# Changes to a minibinder against phosphohistidine phosphatase SixA

The target was phosphohistidine phosphatase SixA from Acidobacteriota.

Target sequence: MRHGIATDRSGRYASNDANRPLTPMGRKRTEQIAAGLKSLGYEFDWIVTSPLVRARETAEIVASSTRDNTPLDECPALRPGGSFEELLSFLDKNPRCRRVLLVGHEPDLSTLASRLIGAGPVANLIFKKGGCCLIQCDGRPSQSAGRLVWWLTPRLLRAFR

Starting binder: DSKYIKELRKKMEKVLNLYNAGEEKKAIRAFKKLIRFAKKAIKAAEKTDPELAERLRRLLEDFRERFLRLFS

Structure prediction before any mutation:
């Protein structure tokens, strides 16, 4: 999942991009996306997010819409420019989790998705803010181990609420 | 065939018929009703007929993937 709509890089946050929060509209739309995922019957065993404020806030909104206290952890590898190998190593900390939500940034999330499905780094995949895809692996996530199940825009996710 | 399986397949047909007729909003509403039915049916079957509950989970998961792929 790509983080929701955040404040601009101008002004207060020009020198501290990591702290740009979701806008009020970004929070509302993220809540609607989370309600859409819930209405579709998706529950998460684990939520893993970039530590940047806009990503963490997105992850927290999704976590609050789930029924239980779903574990929510920050993973530095989900930052802009983060390592694919470091992300996979981080996910090995909870190998029994069956449905993990990853919250991050473009273009890193589309590159991650492309590598998981074996499309390489040149695949023209684009996440919109709050957009989500589902990739299924028949075991441990690794290079080319995934099958793309679906890829949904934030508008479509909100329509399922 | 269980009554739950037959009813679930009937709801799947309704969802696809609405989608194919261009009634996207109605198809989405029908799909949400299908999910609610399937969850109730699975819960009702879990203790008395675990094999039926598993068949219902597989049908729900497979249909959900198929339907959502139409929007991808």
């Amino acid at each position: 999942m790509r983080h929701g709509i955040a404040t601009d890089r101008s002004g207060r946050y020009a020198s501290n991009d990591a702290n740009r929060p979701l806008t009020p509209m970004g929070r509302k739309r993220t809540e609607q996306i989370a309600a859409g995922l819930k209405s579709l019957g998706y529950e998460f065993d684990w939520i893993v997010t970039s530590p940047l404020v806009r990503a963490r806030e997105t992850a927290e909104i999704v976590a609050s819409s789930t029924r239980d206290n779903t574990p929510l952890d920050e993973c530095p590898a989900l930052r802009p420019g983060g390592s694919f190998e470091e992300l996979l190593s981080f996910l090995d900390k909870n190998p029994r989790c069956r449905r993990v939500l990853l919250v991050g940034h473009e273009p890193d999330l589309s590159t991650l998705a492309s590598r998981l499905i074996g499309a390489g780094p040149v695949a023209n995949l684009i996440f919109k803010k709050g957009g989500c895809c589902l990739i299924q692996c028949d075991g441990r996530p690794s290079q080319s181990a995934g099958r793309l199940v679906w890829w949904l825009t934030p508008r479509l996710l909100r329509a399922f609420r | 065939d269980s009554k739950y399986i037959k009813e679930l397949r009937k709801k799947m047909e309704k969802v696809l018929n609405l989608y194919n007729a261009g009634e996207e909003k109605k198809a989405i509403r029908a799909f949400k009703k299908l999910i609610r039915f399937a969850k109730k049916a699975i819960k009702a079957a879990e203790k008395t007929d675990p094999e039926l509950a598993e068949r219902l989970r597989r049908l729900l998961e497979d249909f959900r993937e198929r339907f959502l792929r139409l929007f991808s």

All structures and binding outcomes here are model predictions, and experiments might show otherwise.

## R to Y at position 64, S to V at position 72

This variant came out far behind the starting binder in the prediction. The binder's R64 had hydrogen-bonded to the target's Y42 and the backbone of L40 and G41, while its S72 bonded to the backbone of target W151. Valine cannot make a side-chain hydrogen bond, but the variant had no reliable placement from which to judge either change.

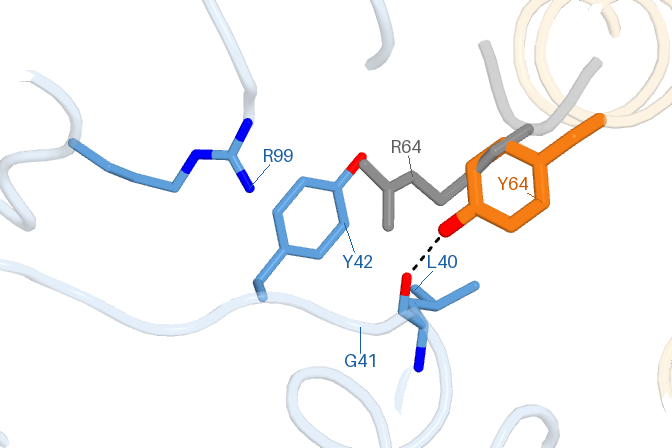
R to Y at position 64 near target L40, G41, Y42 and R99, with the old side chain gray, the new one orange and target residues blue. These views use one predicted model apiece and draw its polar contacts as dashes; the description keeps to bonds found in a majority of the models.

## K to R at position 6, E to A at position 13

The ranking was essentially unchanged, and the start remained the current lead. Both positions lay in the binder's first helix, without lasting target contact before or after.

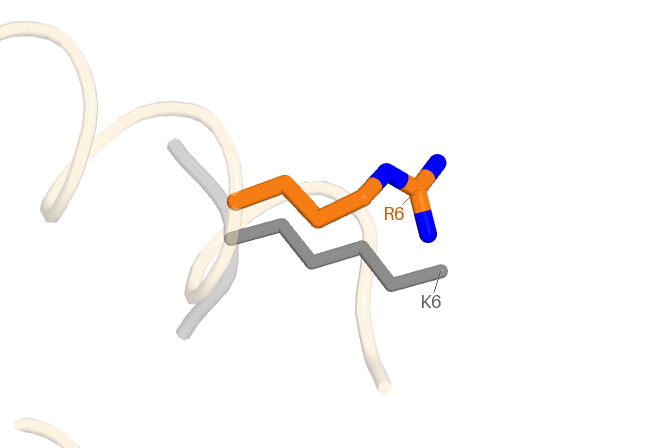
K to R at position 6, with no target residue close enough to draw.

## R to E at position 64, L to F at position 68

Predicted binding was much weaker, with no dependable pose. L68, in the binder's third helix, had nestled against target L40, Y42, W150, L152 and F160. A rigid ring may have crowded this hydrophobic patch, while glutamate could not donate arginine's hydrogen bonds.

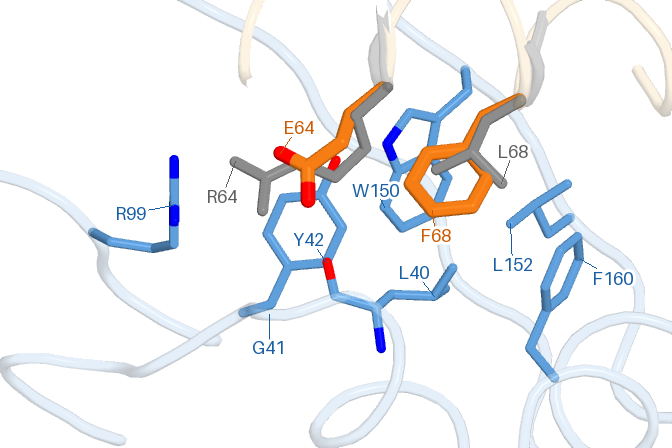
L to F at position 68 and R to E at position 64, overlaid on the earlier pose near target L40, Y42, R99, W150 and F160.

## F to E at position 31, E to M at position 65

The modelled interface deteriorated sharply, leaving the binding position uncertain. F31, in the binder's second helix, had rested against target L40 and F160, nonpolar surroundings ill suited to a charge. Methionine also gave up the salt bridge from binder E65 to target R147.

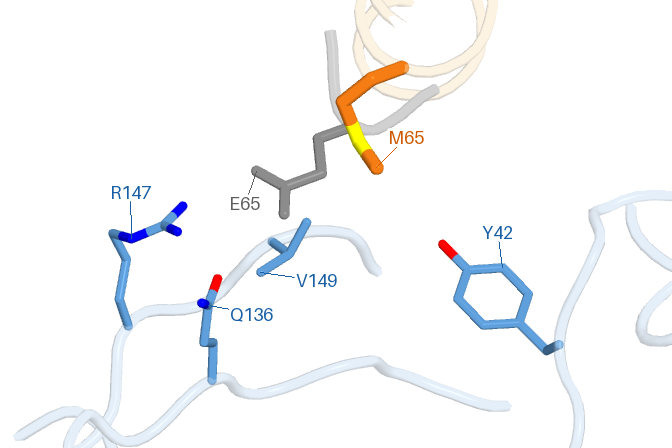
E to M at position 65 near target Y42, Q136, R147 and V149.

## I to V at position 28, R to M at position 69

This pair ranked lower and could not be placed reliably. Valine shortened a side chain that had touched target A159 and F160. Methionine removed a positive charge near target R147, but also the means to hydrogen-bond from the side chain to the target's V149 backbone.

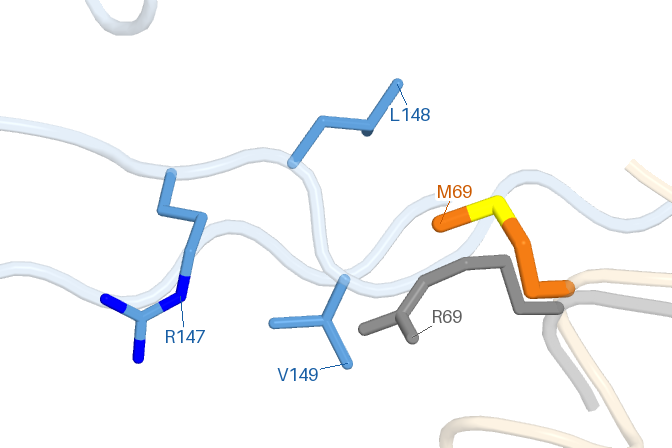
R to M at position 69 near target R147, L148 and V149.

## E to I at position 65, F to Y at position 71

The variant was predicted to bind more weakly, with no clear pose. Isoleucine could not keep the salt bridge to target R147. Tyrosine added a hydroxyl to a ring in the binder's tail that had lain against target L156 and F160, possibly without a polar partner.

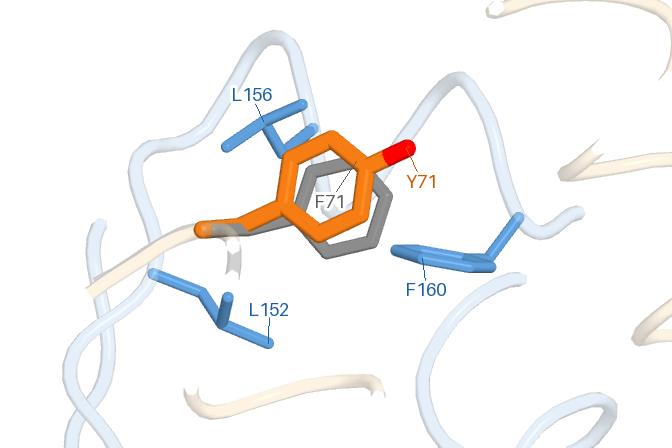
F to Y at position 71 near target L152, L156 and F160.

## L to F at position 68, S to D at position 72

These changes ranked far lower, and the pose was unresolved. Phenylalanine again enlarged the binder's central hydrophobic contact. Aspartate, unlike serine, normally only accepts hydrogen bonds, so it may have been a poor partner for the target's W151 backbone.

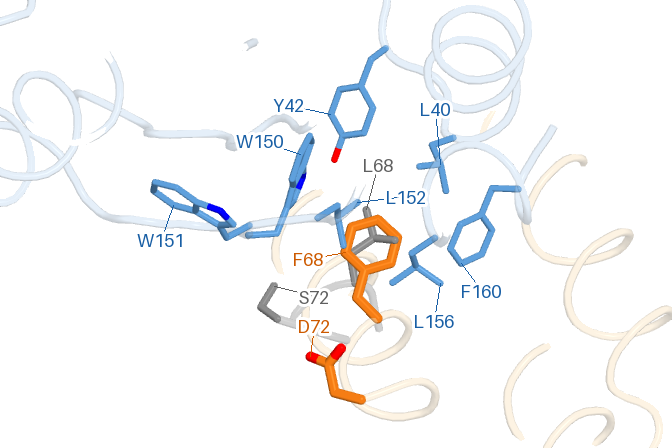
L to F at position 68 and S to D at position 72 near target L40, W150, W151 and F160.

## K to D at position 25, R to Q at position 64

This variant came out ahead in the prediction and became the current lead. Binder Q64 kept hydrogen bonds to target Y42 and the L40 backbone and leaned against L40, though the bond to G41 was lost. Being neutral, it plausibly relieved repulsion from target R99.

Position 25 had no steady contact either way, but a contribution from its charge reversal could not be excluded. Elsewhere, binder K32 gained contacts with target A159 and F160, while binder F31 lost touch with target L40.

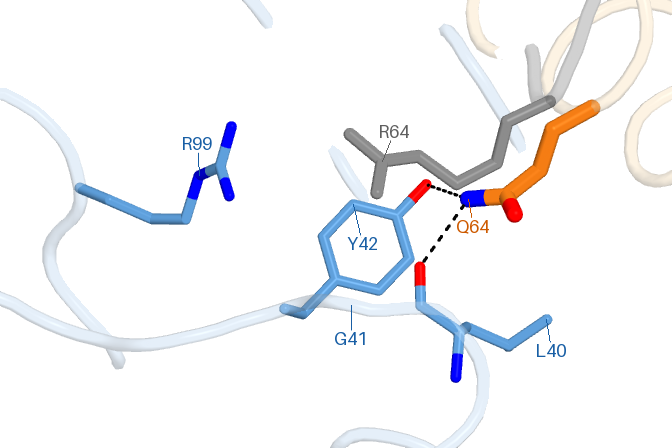
R to Q at position 64 near target L40, G41, Y42 and R99.

## F to W at position 31, F to Y at position 71

Against the new lead, the modelled interface deteriorated badly and no trustworthy pose emerged. Binder F31 had contacted target F160, and binder F71 target L156. Both replacements added bulk and a polar group, which these nonpolar sites may not have accommodated.

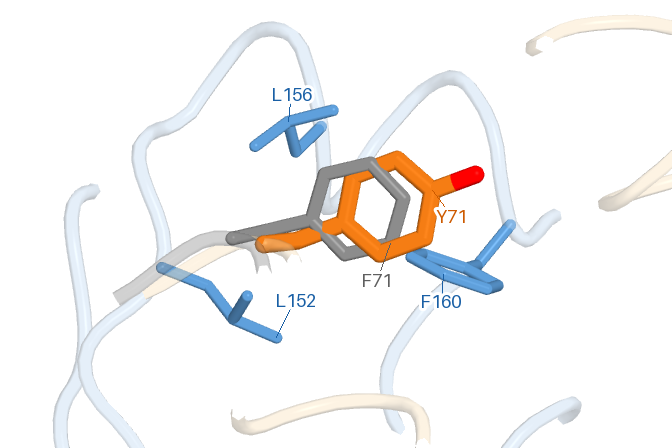
F to Y at position 71 near target L152, L156 and F160.

## I to L at position 28, F to G at position 31

The pair fell far behind in the prediction, without a settled pose. Leucine altered the branching of a side chain facing target A159 and F160. Glycine removed the neighboring ring altogether and may also have loosened the binder's second helix.

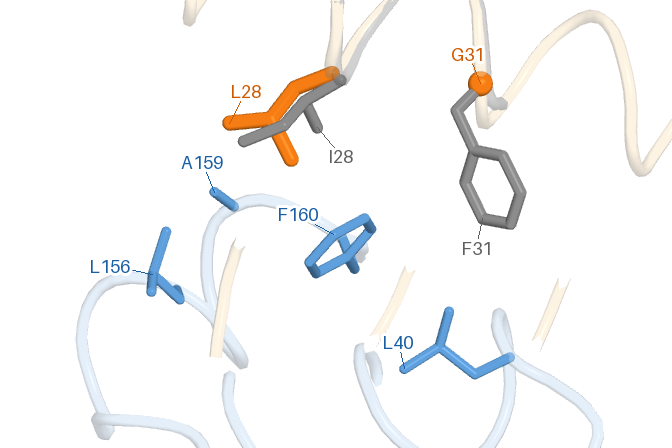
I to L at position 28 and F to G at position 31, overlaid on the earlier pose near target L40, L156, A159 and F160.

## K to A at position 32, S to D at position 72

Much weaker binding was predicted, in no definite orientation. Binder K32 had hydrogen-bonded to the backbone of target A159 and R161, which alanine's methyl group could not do. Aspartate again brought a charge to the position beside target W150 and W151.

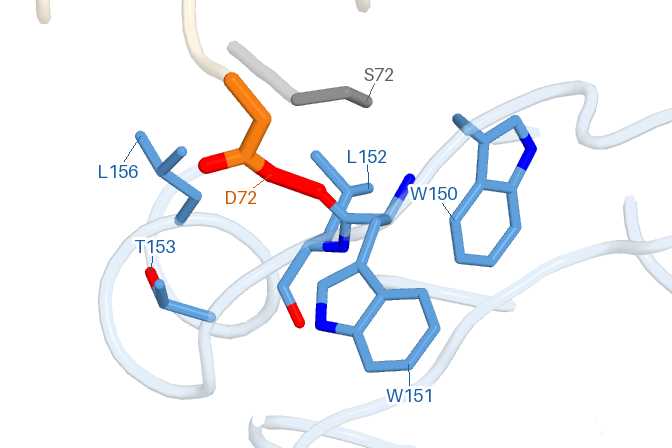
S to D at position 72 near target W150, W151 and L152.

## F to Y at position 31, L to W at position 68

This variant ranked far lower and lacked a credible pose. Both original side chains had met target F160, with binder L68 also reaching target L40, W150 and L152. Enlarging them may have kept the helices from seating against this patch.

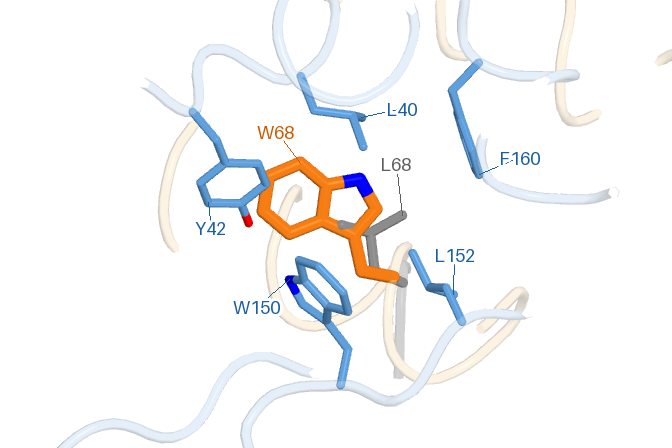
L to W at position 68, overlaid on the earlier pose near target L40, W150, L152 and F160.

## K to H at position 32, K to R at position 40

The modelled interface deteriorated greatly, and the placement became uncertain. Histidine is shorter than lysine and may have missed the backbone of target A159 and R161 in this setting. Binder K40 had made no steady target contact, so the contacts offered no explanation involving that change.

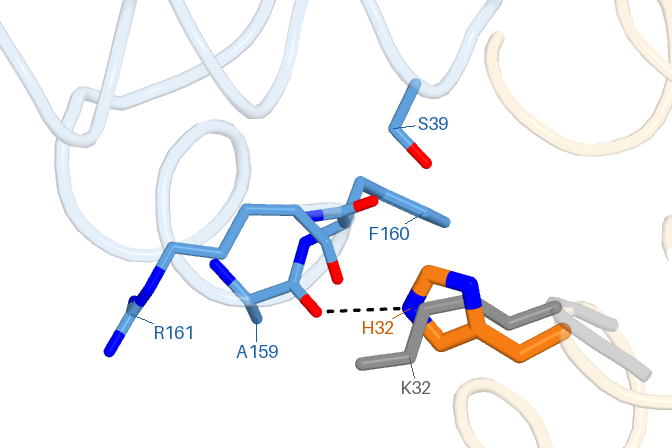
K to H at position 32 near target S39, A159, F160 and R161.

## E to M at position 65, L to I at position 68

The prediction put this variant far behind, with no reliable pose. The salt bridge to target R147 was again forfeited. Isoleucine kept leucine's size but branched closer to the backbone, so shape could have mattered beside target W150 and L152, though the two effects were inseparable.

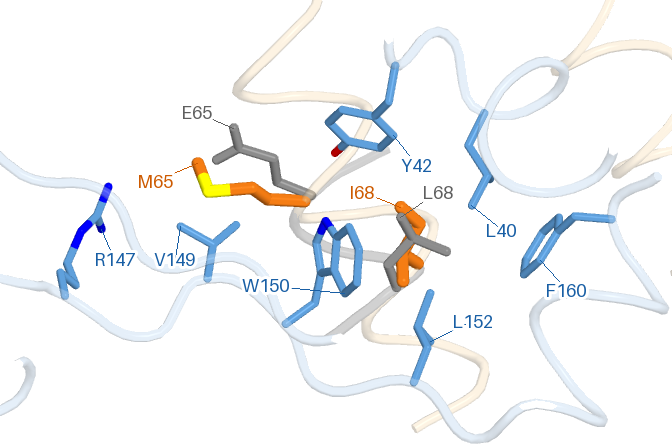
L to I at position 68 and E to M at position 65 near target L40, R147, V149, W150 and L152.

## F to L at position 31, K to H at position 32

This variant was predicted to bind much more tightly and became the current lead. The binder shifted, with its L31 touching target A159 as well as F160. Its H32 kept the hydrogen bond to the target's A159 backbone and lay against A159 and R161, giving up lysine's bond to R161 and contact with F160.

Binder D25 replaced E24 as the salt-bridge partner of target R155, and binder I28 moved from target A159 and F160 to R155 and L156. Since histidine had fared poorly alongside F31, the smaller leucine may have allowed a pose that suited it.

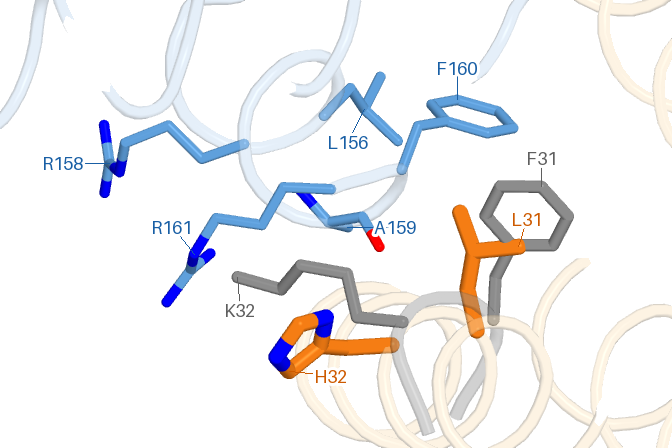
K to H at position 32 and F to L at position 31, with the old binder overlaid on the new pose near target A159, F160 and R161.

## H to K at position 32, F to Q at position 71

The variant ranked far below the current lead. The restored lysine touched target A159 but lost histidine's hydrogen bond and its contact with R161. Binder Q71 retained the backbone-to-backbone bond with target W151 and the contact with L152, but no longer covered L156. New contacts, from binder K39 to the target's R161 backbone and binder F67 to target L156, apparently did not compensate.

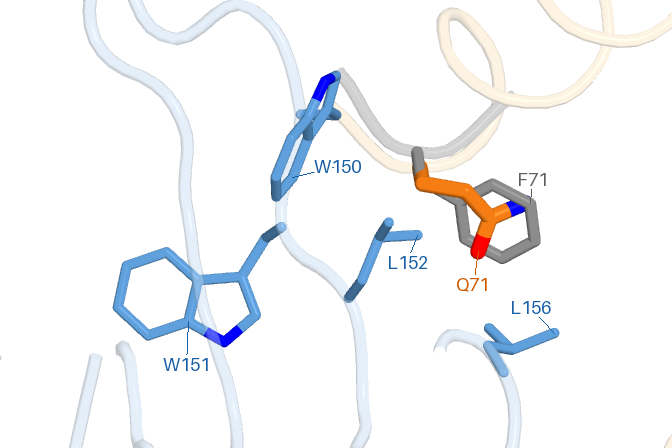
F to Q at position 71 near target W150, W151, L152 and L156.

## R to N at position 36, K to D at position 39

Predicted binding weakened. Binder position 36 only grazed target R161 with either residue, whereas the shorter, acidic D39 lost lysine's hydrogen bond to target S39. That loss was the likelier cause, and it came despite a new contact between binder F67 and target L156.

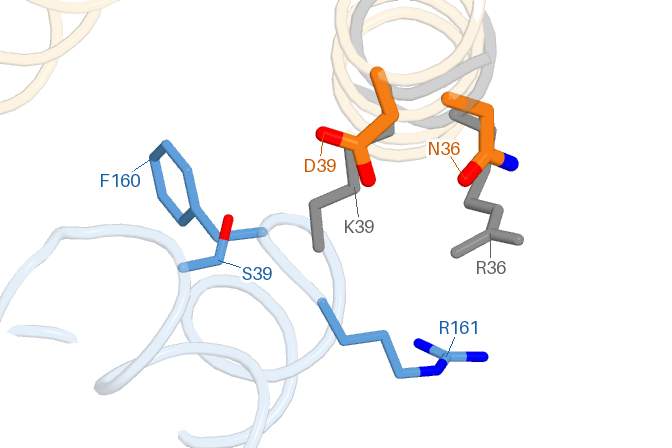
K to D at position 39 and R to N at position 36 near target S39, F160 and R161.

## I to D at position 28, F to W at position 67

These changes came out far behind in the prediction, with no convincing pose. Aspartate might have paired with target R155, but it removed the binder's nonpolar surface against R155 and L156. Tryptophan may have been too large where binder F67 had met target F160.

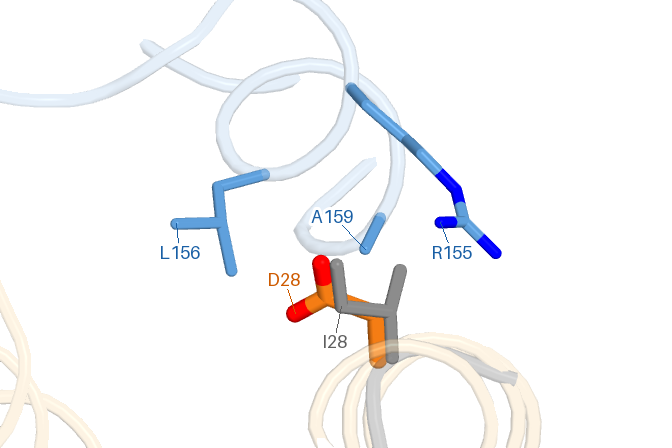
I to D at position 28, overlaid on the earlier pose near target R155, L156 and A159.

## L to V at position 68, S to V at position 72

The modelled interface improved, and both changes were kept. Though smaller, binder V68 still reached target L40, W150, L152 and F160. Binder V72 settled against target L148, which serine had only brushed, suggesting a useful hydrophobic contact. Binder I28 lost touch with target L156, and binder F67 with target F160. Valine at 72 had also appeared in a much lower-ranked variant, so its value probably depended on the pose or the accompanying change.

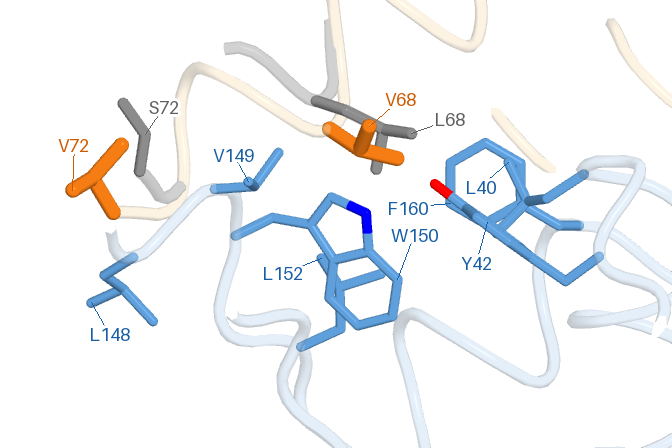
L to V at position 68 and S to V at position 72 near target L40, L148, W150, L152 and F160.

## What the predictions favor

The last variant was the best overall, ranking far above the start with a confidently modelled interface. It carried D25, L31, H32, Q64, V68 and V72.

Final binder: DSKYIKELRKKMEKVLNLYNAGEEDKAIRALHKLIRFAKKAIKAAEKTDPELAERLRRLLEDFQERFVRLFV

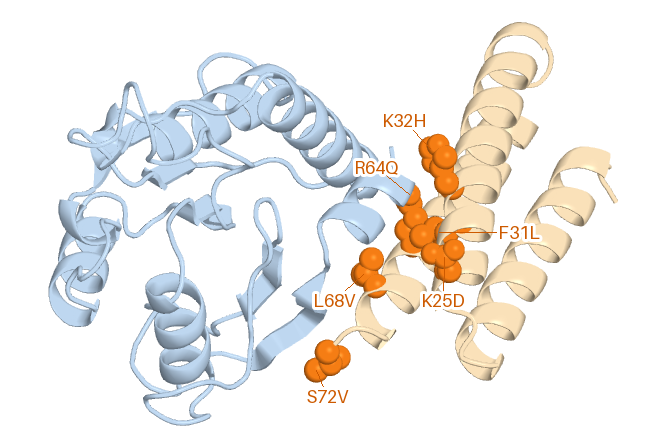
The final complex, with the target pale blue, the binder pale orange and side chains that differ from the start as orange spheres.

Because changes came in pairs, individual preferences remain inferences. The predictions favor compact hydrophobic side chains over the target's L40, W150, L152 and F160 patch: valine at binder position 68 and leucine at 31, with I35 also meeting F160. In the binder's tail, they favor phenylalanine at 71 against target L152 and L156, its backbone bonded to W151, and valine at 72 against target L148.

Around this core, they favor an acid at 25 and isoleucine at 28 for target R155, histidine at 32 (together with L31) for the target's A159 backbone, lysine at 39 for target S39, and neutral glutamine at 64 beside target L40.

They argue against aromatic rings at 68, larger rings at 31, 67 or 71, glycine at 31, and acids at 28, 31, 39, 64 or 72. Every variant that replaced E65 also ranked lower, although its salt bridge to target R147 was absent from the final interface.